# Designing a minibinder against an Activator of Hsp90 ATPase domain

A glutamate sits on one of the target's helices, with binder side chains crowded around it. The same site offers several tryptophans and the open edge of a β-strand. The target is an Activator of Hsp90 ATPase N-terminal domain-containing protein from Sordariomycetes fungi.

Target sequence: MGQTVSVQAQVEILAPPATVRSIFLDFAQYKNWHQGWDISPVDPGKEPSELKASDTLEVSMHGMTFHPTVTHNSPESFIWEGSVSGLLVGKHQFSFSPSKENPGGTTFIQSEEFRGPLTVLYWPWRNTEHNQPNWEAFNAALKKEAERTSF

Starting minibinder, 65 residues: SDLVDEMKDFARAYARRNFGGDATIKLSIRDAPSDDDDDPDRLVRFLEVVIRSGDQIVTFRVQLP

A model of the two together, with the target as the first chain:
Amino acid sequence: MGQTVSVQAQVEILAPPATVRSIFLDFAQYKNWHQGWDISPVDPGKEPSELKASDTLEVSMHGMTFHPTVTHNSPESFIWEGSVSGLLVGKHQFSFSPSKENPGGTTFIQSEEFRGPLTVLYWPWRNTEHNQPNWEAFNAALKKEAERTSF
Amino acid sequence: SDLVDEMKDFARAYARRNFGGDATIKLSIRDAPSDDDDDPDRLVRFLEVVIRSGDQIVTFRVQLP
């Protein structure tokens, strides 16, 4: 039992959800359209589209490298979780939802939820670190890349 | 309270750093269903900040006691 803290950033993308997800999962191509994030499966033979629950990633962002575990990978969302000895659990979710505002497009949502007894020690400090400056820049870059290839 | 003031200061700094002066900030207190397994019908109170700039929306929530 502990206080929860969450942050969510979303952007409207004029490209189909499957297209946005495909570009998001093509981690090796990130260097072509975005700077600052590096994501790769720990197992170098694993294709990102084939990642499933319990697979481990190496993620570098904001100058920090960590090794979260994938918990979900479907056409609708991609989720990873990491923890510090069970005292702080972070869940990071990427959602590829059909846009209600722009039919045929995507509402891309990136969110982080922290829970556990140490959650208050990281808010707002953890949210600032995770959101600055890369979440908005990542979302804008993904939008630009997806719209370049679809329309 | 101290948490509300902290959230206001955080939200202003966040908006300035990420969006410059081109953002709107709305702070509110909201009730929502608990994600806890103990009582799914129980409502919990959240302090929420919504920051909008162009086509981007960022939302922060902190569960209140």

The binder's third strand pairs with the target's backbone from T4 to Q10, while its first helix reaches from target W123 to that glutamate, E136. All structures and outcomes here are computed, not measured.

Each variant is compared with the template, the best design so far. Its substitutions carry forward only if it becomes the new template.

## Y14->F and R61->T

On the binder's helix, Y14 hydrogen-bonds to target E136. On its third strand, R61 makes a backbone bond with target S6. Would this variant be expected to lose grip?

Prediction: Yes, its grip loosens.

No reliable bound pose emerges. Phenylalanine lacks tyrosine's hydrogen-bonding hydroxyl, but either substitution could be responsible.

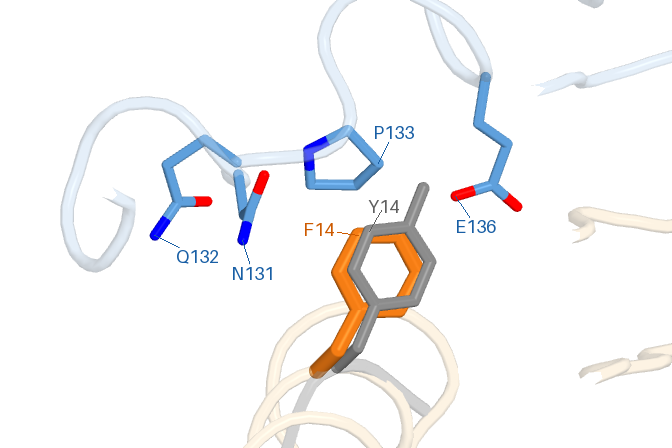
Y14->F with target N131, Q132, P133 and E136, showing the old side chain in gray, the new in orange and the target in blue. Here and below, any dashes link polar atoms that lie close in one sampled model; the text goes by what most predictions agree on, which may be fewer bonds.

## N18->R

Binder N18, on the helix, rests against target E136. Is the modelled result a stronger binder, a weaker binder or no change?

Prediction: A stronger binder, and the new template.

R18 forms a salt bridge with E136 and a hydrogen bond with target N134, although binder L3 leaves target W123. Pairing a positive charge with the glutamate probably helps.

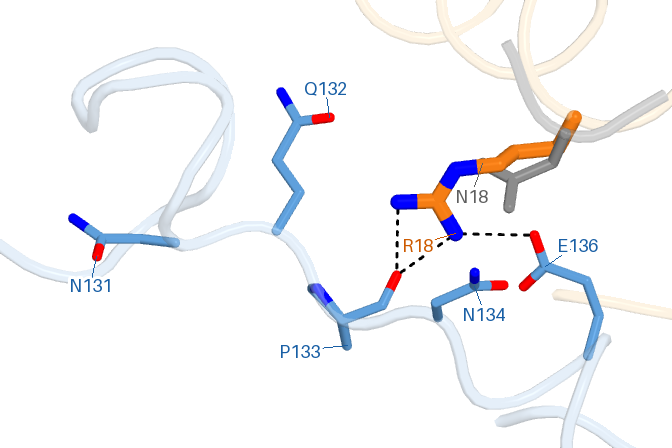
N18->R with target N134 and E136.

## M7->F and R18->H

Helix residue M7 lies against target W123 and W125, while R18 holds its salt bridge. Is this pair favourable for predicted binding?

Prediction: Yes, highly favourable. Both substitutions join the template.

H18 hydrogen-bonds to target E136 and touches Q132 and N134, whereas F7 only grazes target V5. Binder Y14 and F60 both gain contact with target W135, and F60 also reaches W125. Better aromatic packing may explain the gain, though neither substitution can claim it alone.

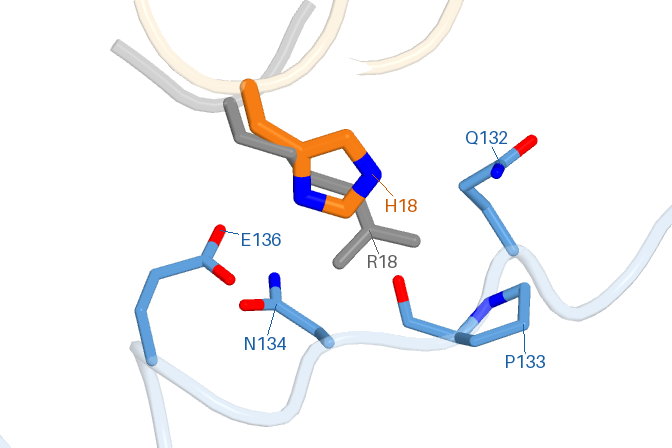
R18->H with target Q132, N134 and E136.

## K8->E, D35->S, D39->R and Q63->E

The binder's helical K8 and loop residues D35 and D39 have no steady target contact. Strand residue Q63 touches target Q3 and hydrogen-bonds to T4. Would the computed grip loosen?

Prediction: No, it tightens. All four carry forward.

E63 keeps those contacts and adds a backbone hydrogen bond to Q3. S35 brushes T4, and the other two remain unengaged. These small differences do not identify the cause.

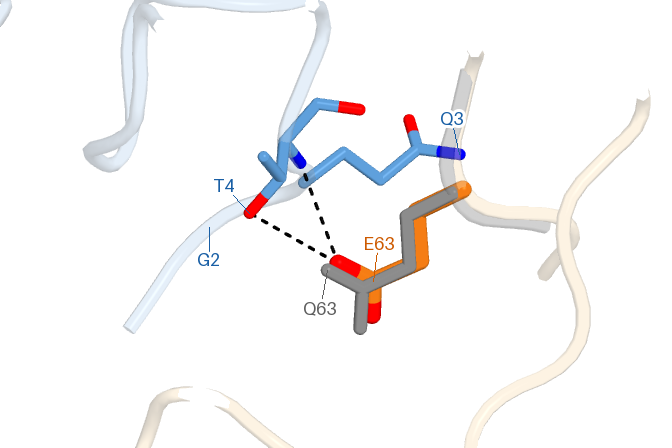
Q63->E with target G2, Q3 and T4.

## F10->V and F60->W

Helix residue F10 meets target W123 and W125, and strand residue F60 nestles among target V7, W125 and W135. Is modelled binding stronger, weaker or unchanged?

Prediction: Much weaker.

V10 touches target P124 instead. W60 keeps V7 but shifts to target W123 and T128, hydrogen-bonding to Q132, while binder Y14 loses W135. Shrinking one side chain while enlarging the other seems to upset the aromatic fit.

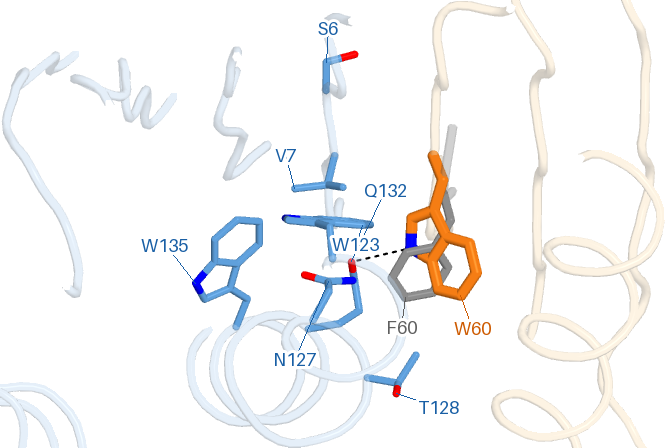
F60->W with target V7, W123, T128 and Q132.

## L3->M and F60->Y

Early in the binder's helix, L3 touches target V120, while F60 sits between the target's strand and tryptophans. Do these changes favour predicted binding?

Prediction: No, they are strongly unfavourable.

M3 merely skims target Q3 and W123. Y60 retains target V7 but loses both tryptophans. Its hydroxyl may suit this greasy spot poorly, though M3 could contribute.

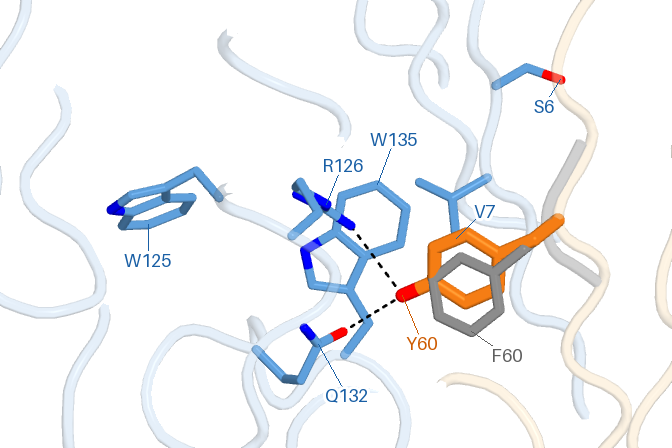
F60->Y with target V7, W125 and W135.

## F60->V

The binder's F60 ring spans target V7, W125 and W135. Would valine be expected to loosen the grip?

Prediction: Yes, greatly.

The binder finds no convincing pose. Valine is hydrophobic and suits strands, but is probably too short to bridge these residues.

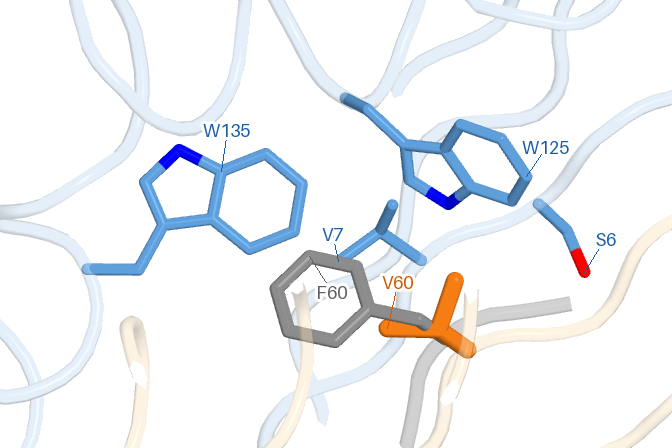
F60->V with target V7, W125 and W135.

## F10->W, R17->K, R61->F and E63->M

On the helix, F10 contacts target W123 and W125, and R17 contacts Q132. Strand residues R61 and E63 pair with target S6 and T4. Is computed binding stronger, weaker or the same?

Prediction: Far weaker.

There is no dependable pose to inspect. W10 might crowd the target's tryptophans, but the four effects cannot be separated.

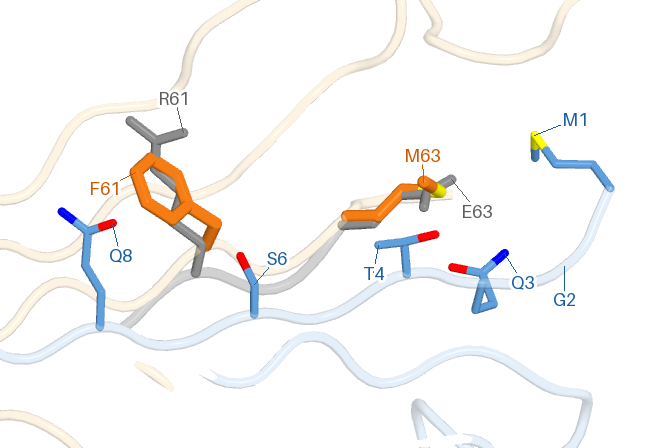
E63->M and R61->F with target Q3, T4, S6 and Q8.

## F46->I

F46, on the binder's second strand, only brushes target T4. Is isoleucine favourable for predicted binding?

Prediction: Neutral, so the template keeps F46.

I46 makes no steady target contact, and binder F10 loses target W123. The ring at position 46 apparently contributes little.

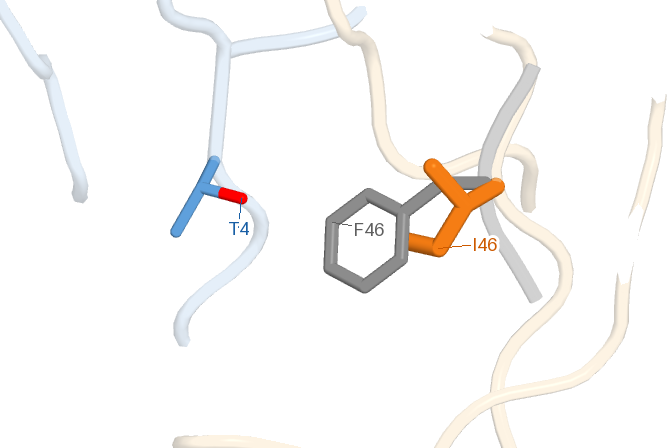
F46->I with target T4.

## F19->P

Binder F19 leans on target E136 from the helix. Would proline cost it grip in the model?

Prediction: Yes, a great deal.

P19 has no stable contact, binder F7 and F10 lose target W123, and Y14 loses W135, despite new contacts elsewhere. Proline cannot donate a backbone hydrogen bond, so it may distort the helix as well as removing the ring.

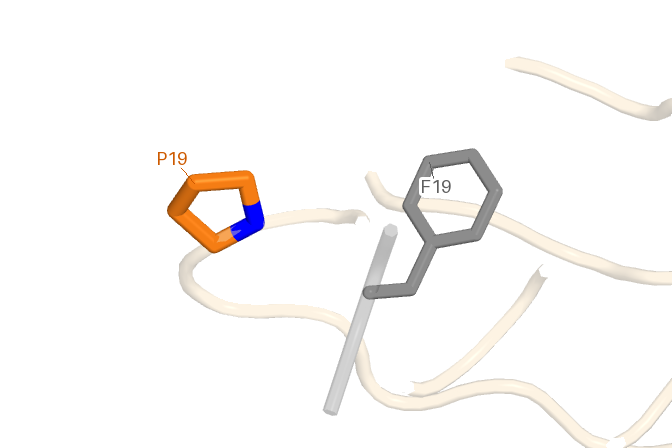
F19->P, with the old binder laid onto the new pose and no target residue near enough to draw.

## Y14->F

Binder Y14 now touches target Q132, W135 and E136, hydrogen-bonding to the last. Is modelled binding stronger, weaker or unchanged without its hydroxyl?

Prediction: Essentially unchanged. Y14 stays.

F14 loses the hydrogen bond but lies against target P133, W135 and E136. This suggests that the ring matters more than the hydroxyl.

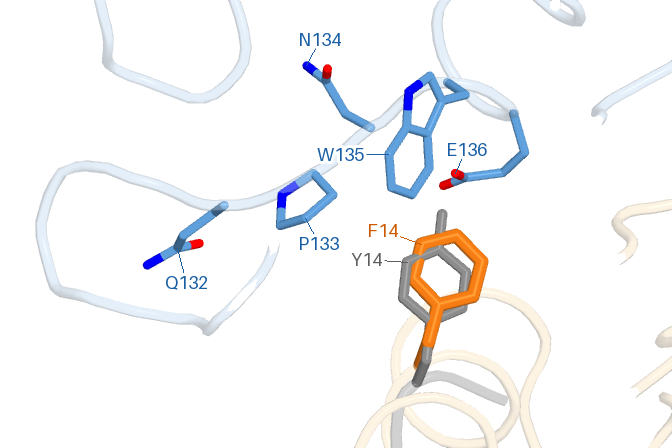
Y14->F with target P133, W135 and E136.

## L3->R, F7->E, F60->Y and L64->K

In the template, L3 touches target V120, F7 meets V5 and W123, and F60 contacts V7 and the tryptophans. Loop residue L64 grazes target Q3. Is this set favourable for predicted binding?

Prediction: No, very unfavourable.

No credible pose forms. Putting charges against nonpolar surface is a plausible cause, although Y60 may share the blame.

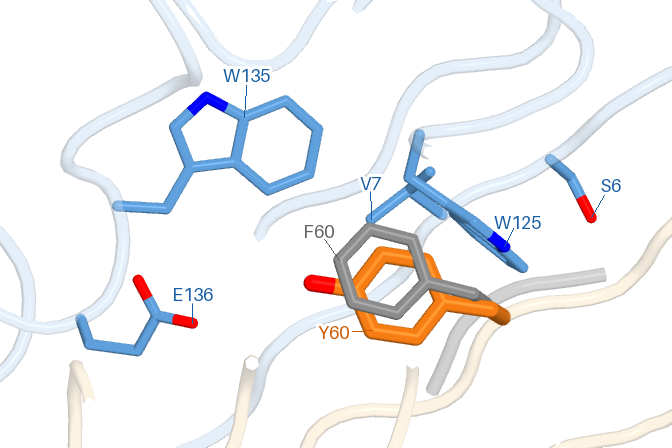
F60->Y with target V7, W125, W135 and E136.

## F10->R

The binder's F10 rests on target W123 and W125. Would arginine weaken the computed hold?

Prediction: Yes, sharply.

The binder's placement becomes uncertain. Arginine can stack on tryptophan, but here a flexible, charged chain seems a poor replacement for a nonpolar ring.

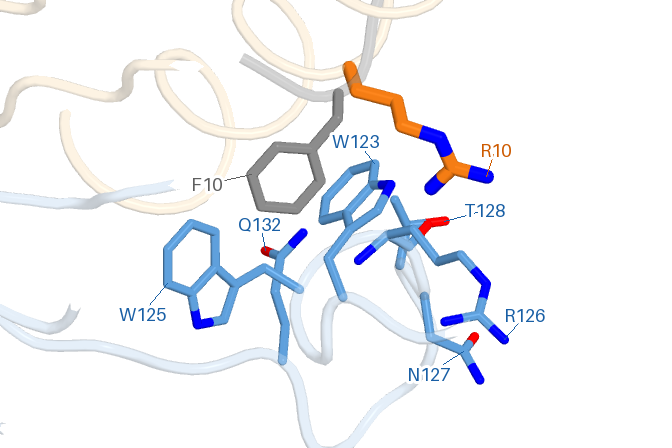
F10->R laid onto the template's pose, with target W123, W125 and R126.

## F10->K, I57->P, F60->Y and R61->A

Binder F10 and F60 contact the target's tryptophans, while I57 and R61 make backbone bonds with target Q10 and S6. Is the expected result stronger, weaker or no change?

Prediction: A much weaker binder.

No trustworthy pose results. Proline could interrupt strand pairing, and lysine and tyrosine could disturb the aromatic packing, but none is isolated here.

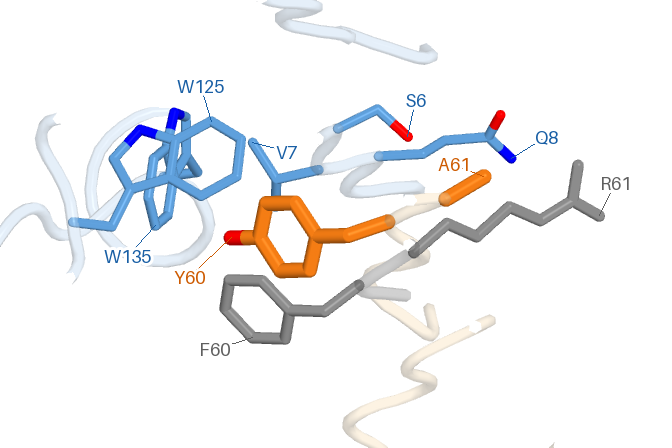
F60->Y and R61->A laid onto the template's pose, with target S6, V7, W125 and W135.

## H18->R and R61->T

Binder H18 hydrogen-bonds to target Q132 and E136, and R61 pairs with target S6. Would the modelled grip slip?

Prediction: Yes, badly.

The complex has no reliable arrangement. Arginine earlier improved on asparagine at position 18, so it is not inherently unsuitable. Histidine may fit this template better, T61 may be costly, or both.

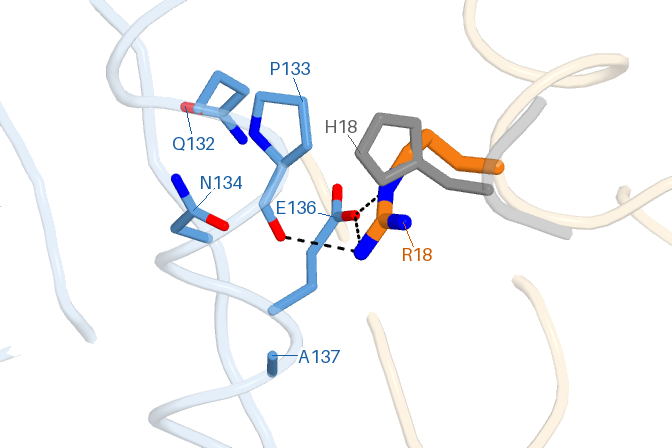
H18->R with target Q132, N134 and E136.

## F60->I and R61->L

These neighbours on the binder's strand contact target V7, W125 and W135, and the S6 backbone, respectively. Are aliphatic replacements favourable for predicted binding?

Prediction: No, strongly unfavourable.

The pose is unresolved. Like valine, isoleucine probably cannot fill the ring's space, though L61 may also hurt.

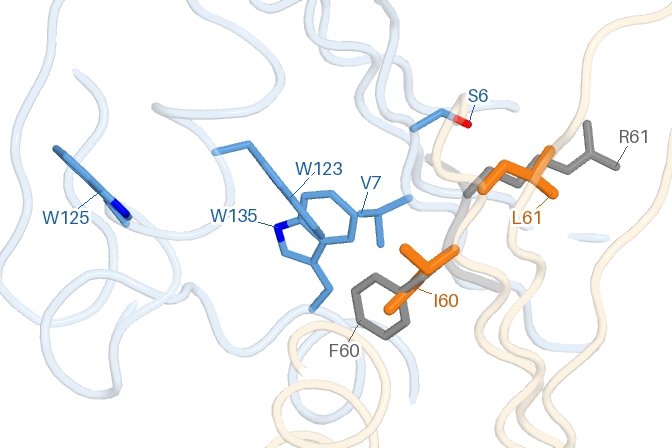
F60->I and R61->L with target S6, V7, W125 and W135.

## F46->T, I57->K, R61->I and V62->N

Binder F46 skims target T4. On the pairing strand, I57 and R61 bond to target Q10 and S6, and V62 touches V5. Is computed binding stronger, weaker or unchanged?

Prediction: Weaker.

Both backbone bonds survive and N62 adds target W125, but T46 makes no steady contact and binder F10 loses W123. A polar asparagine in nonpolar surroundings may be one of several costs.

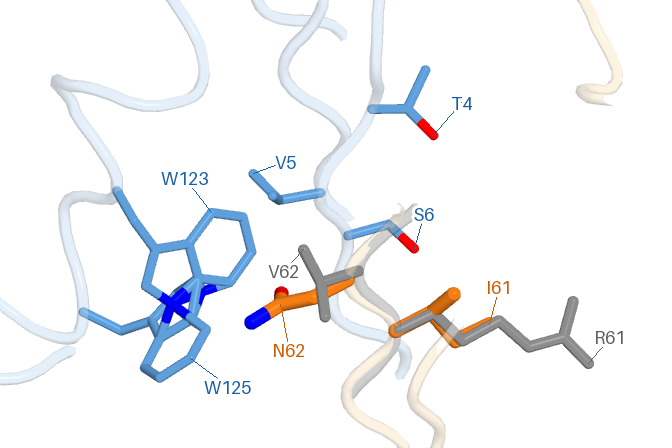
V62->N and R61->I with target V5, S6 and W125.

## R61->H

Binder R61's only steady target contact is its backbone bond with S6. Would histidine be expected to loosen the grip?

Prediction: Yes, it loosens.

H61 keeps the same bond, so the contacts do not explain the loss.

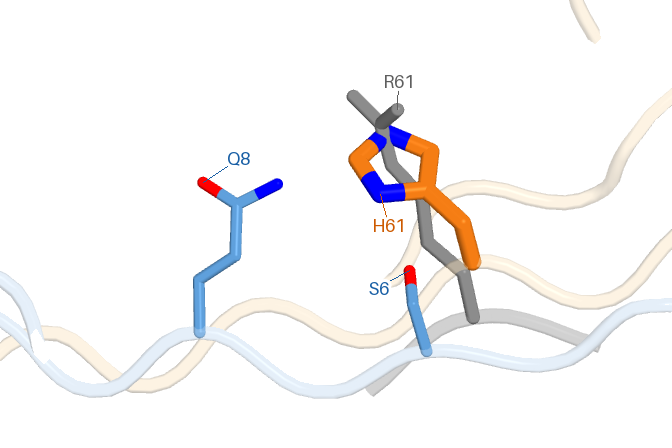
R61->H with target S6 and Q8.

## R61->T

Threonine, common in strands, replaces the same binder arginine opposite target S6. Is modelled binding stronger, weaker or the same?

Prediction: Weaker.

The backbone bond again persists, leaving the cause unclear. Since Y14->F alone is neutral, R61->T may explain their earlier joint loss, although that comparison uses a different template.

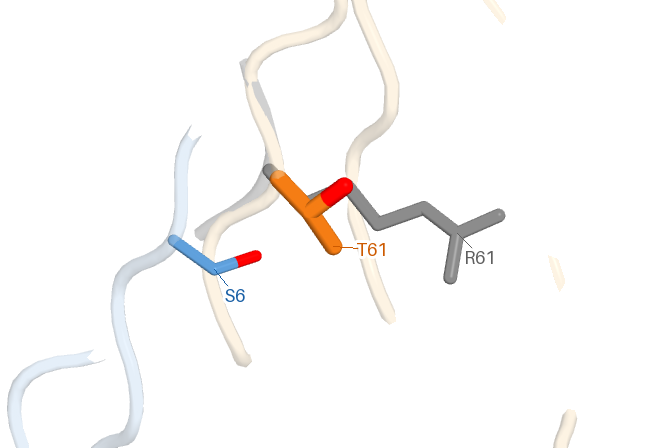
R61->T with target S6.

## The resulting design

The best design carries M7->F, K8->E, N18->H, D35->S, D39->R and Q63->E. It is predicted to bind far better than the starting design, with a confidently modelled interface.

Final sequence: SDLVDEFEDFARAYARRHFGGDATIKLSIRDAPSSDDDRPDRLVRFLEVVIRSGDQIVTFRVELP

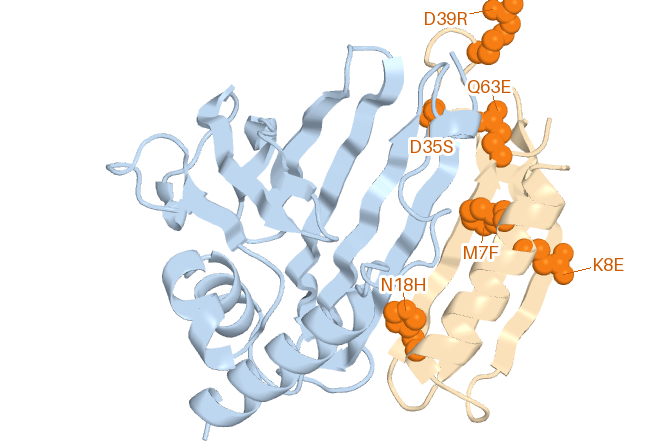
The whole complex, with the target pale blue, the binder pale orange and side chains that differ from the start as orange spheres.

## What this target wants

The predictions favour a binder strand that pairs with target Q10, Q8, S6 and T4 through positions 57, 59, 61 and 63. Arginine is preferred to histidine or threonine at 61, even though its visible contact uses only the backbone.

They also favour phenylalanine at binder positions 10 and 60, against the target's tryptophans. Around target E136, they prefer tyrosine or phenylalanine at 14, phenylalanine over proline at 19, and a polar partner for the glutamate at 18. The best design has histidine there and phenylalanine at 7, a pair whose benefit is seen only jointly.

The changes to avoid, on these predictions, are charges facing the tryptophan patch, proline in the contacting helix or strand, and smaller, larger or more polar replacements for F60, though several of these appear only alongside other substitutions.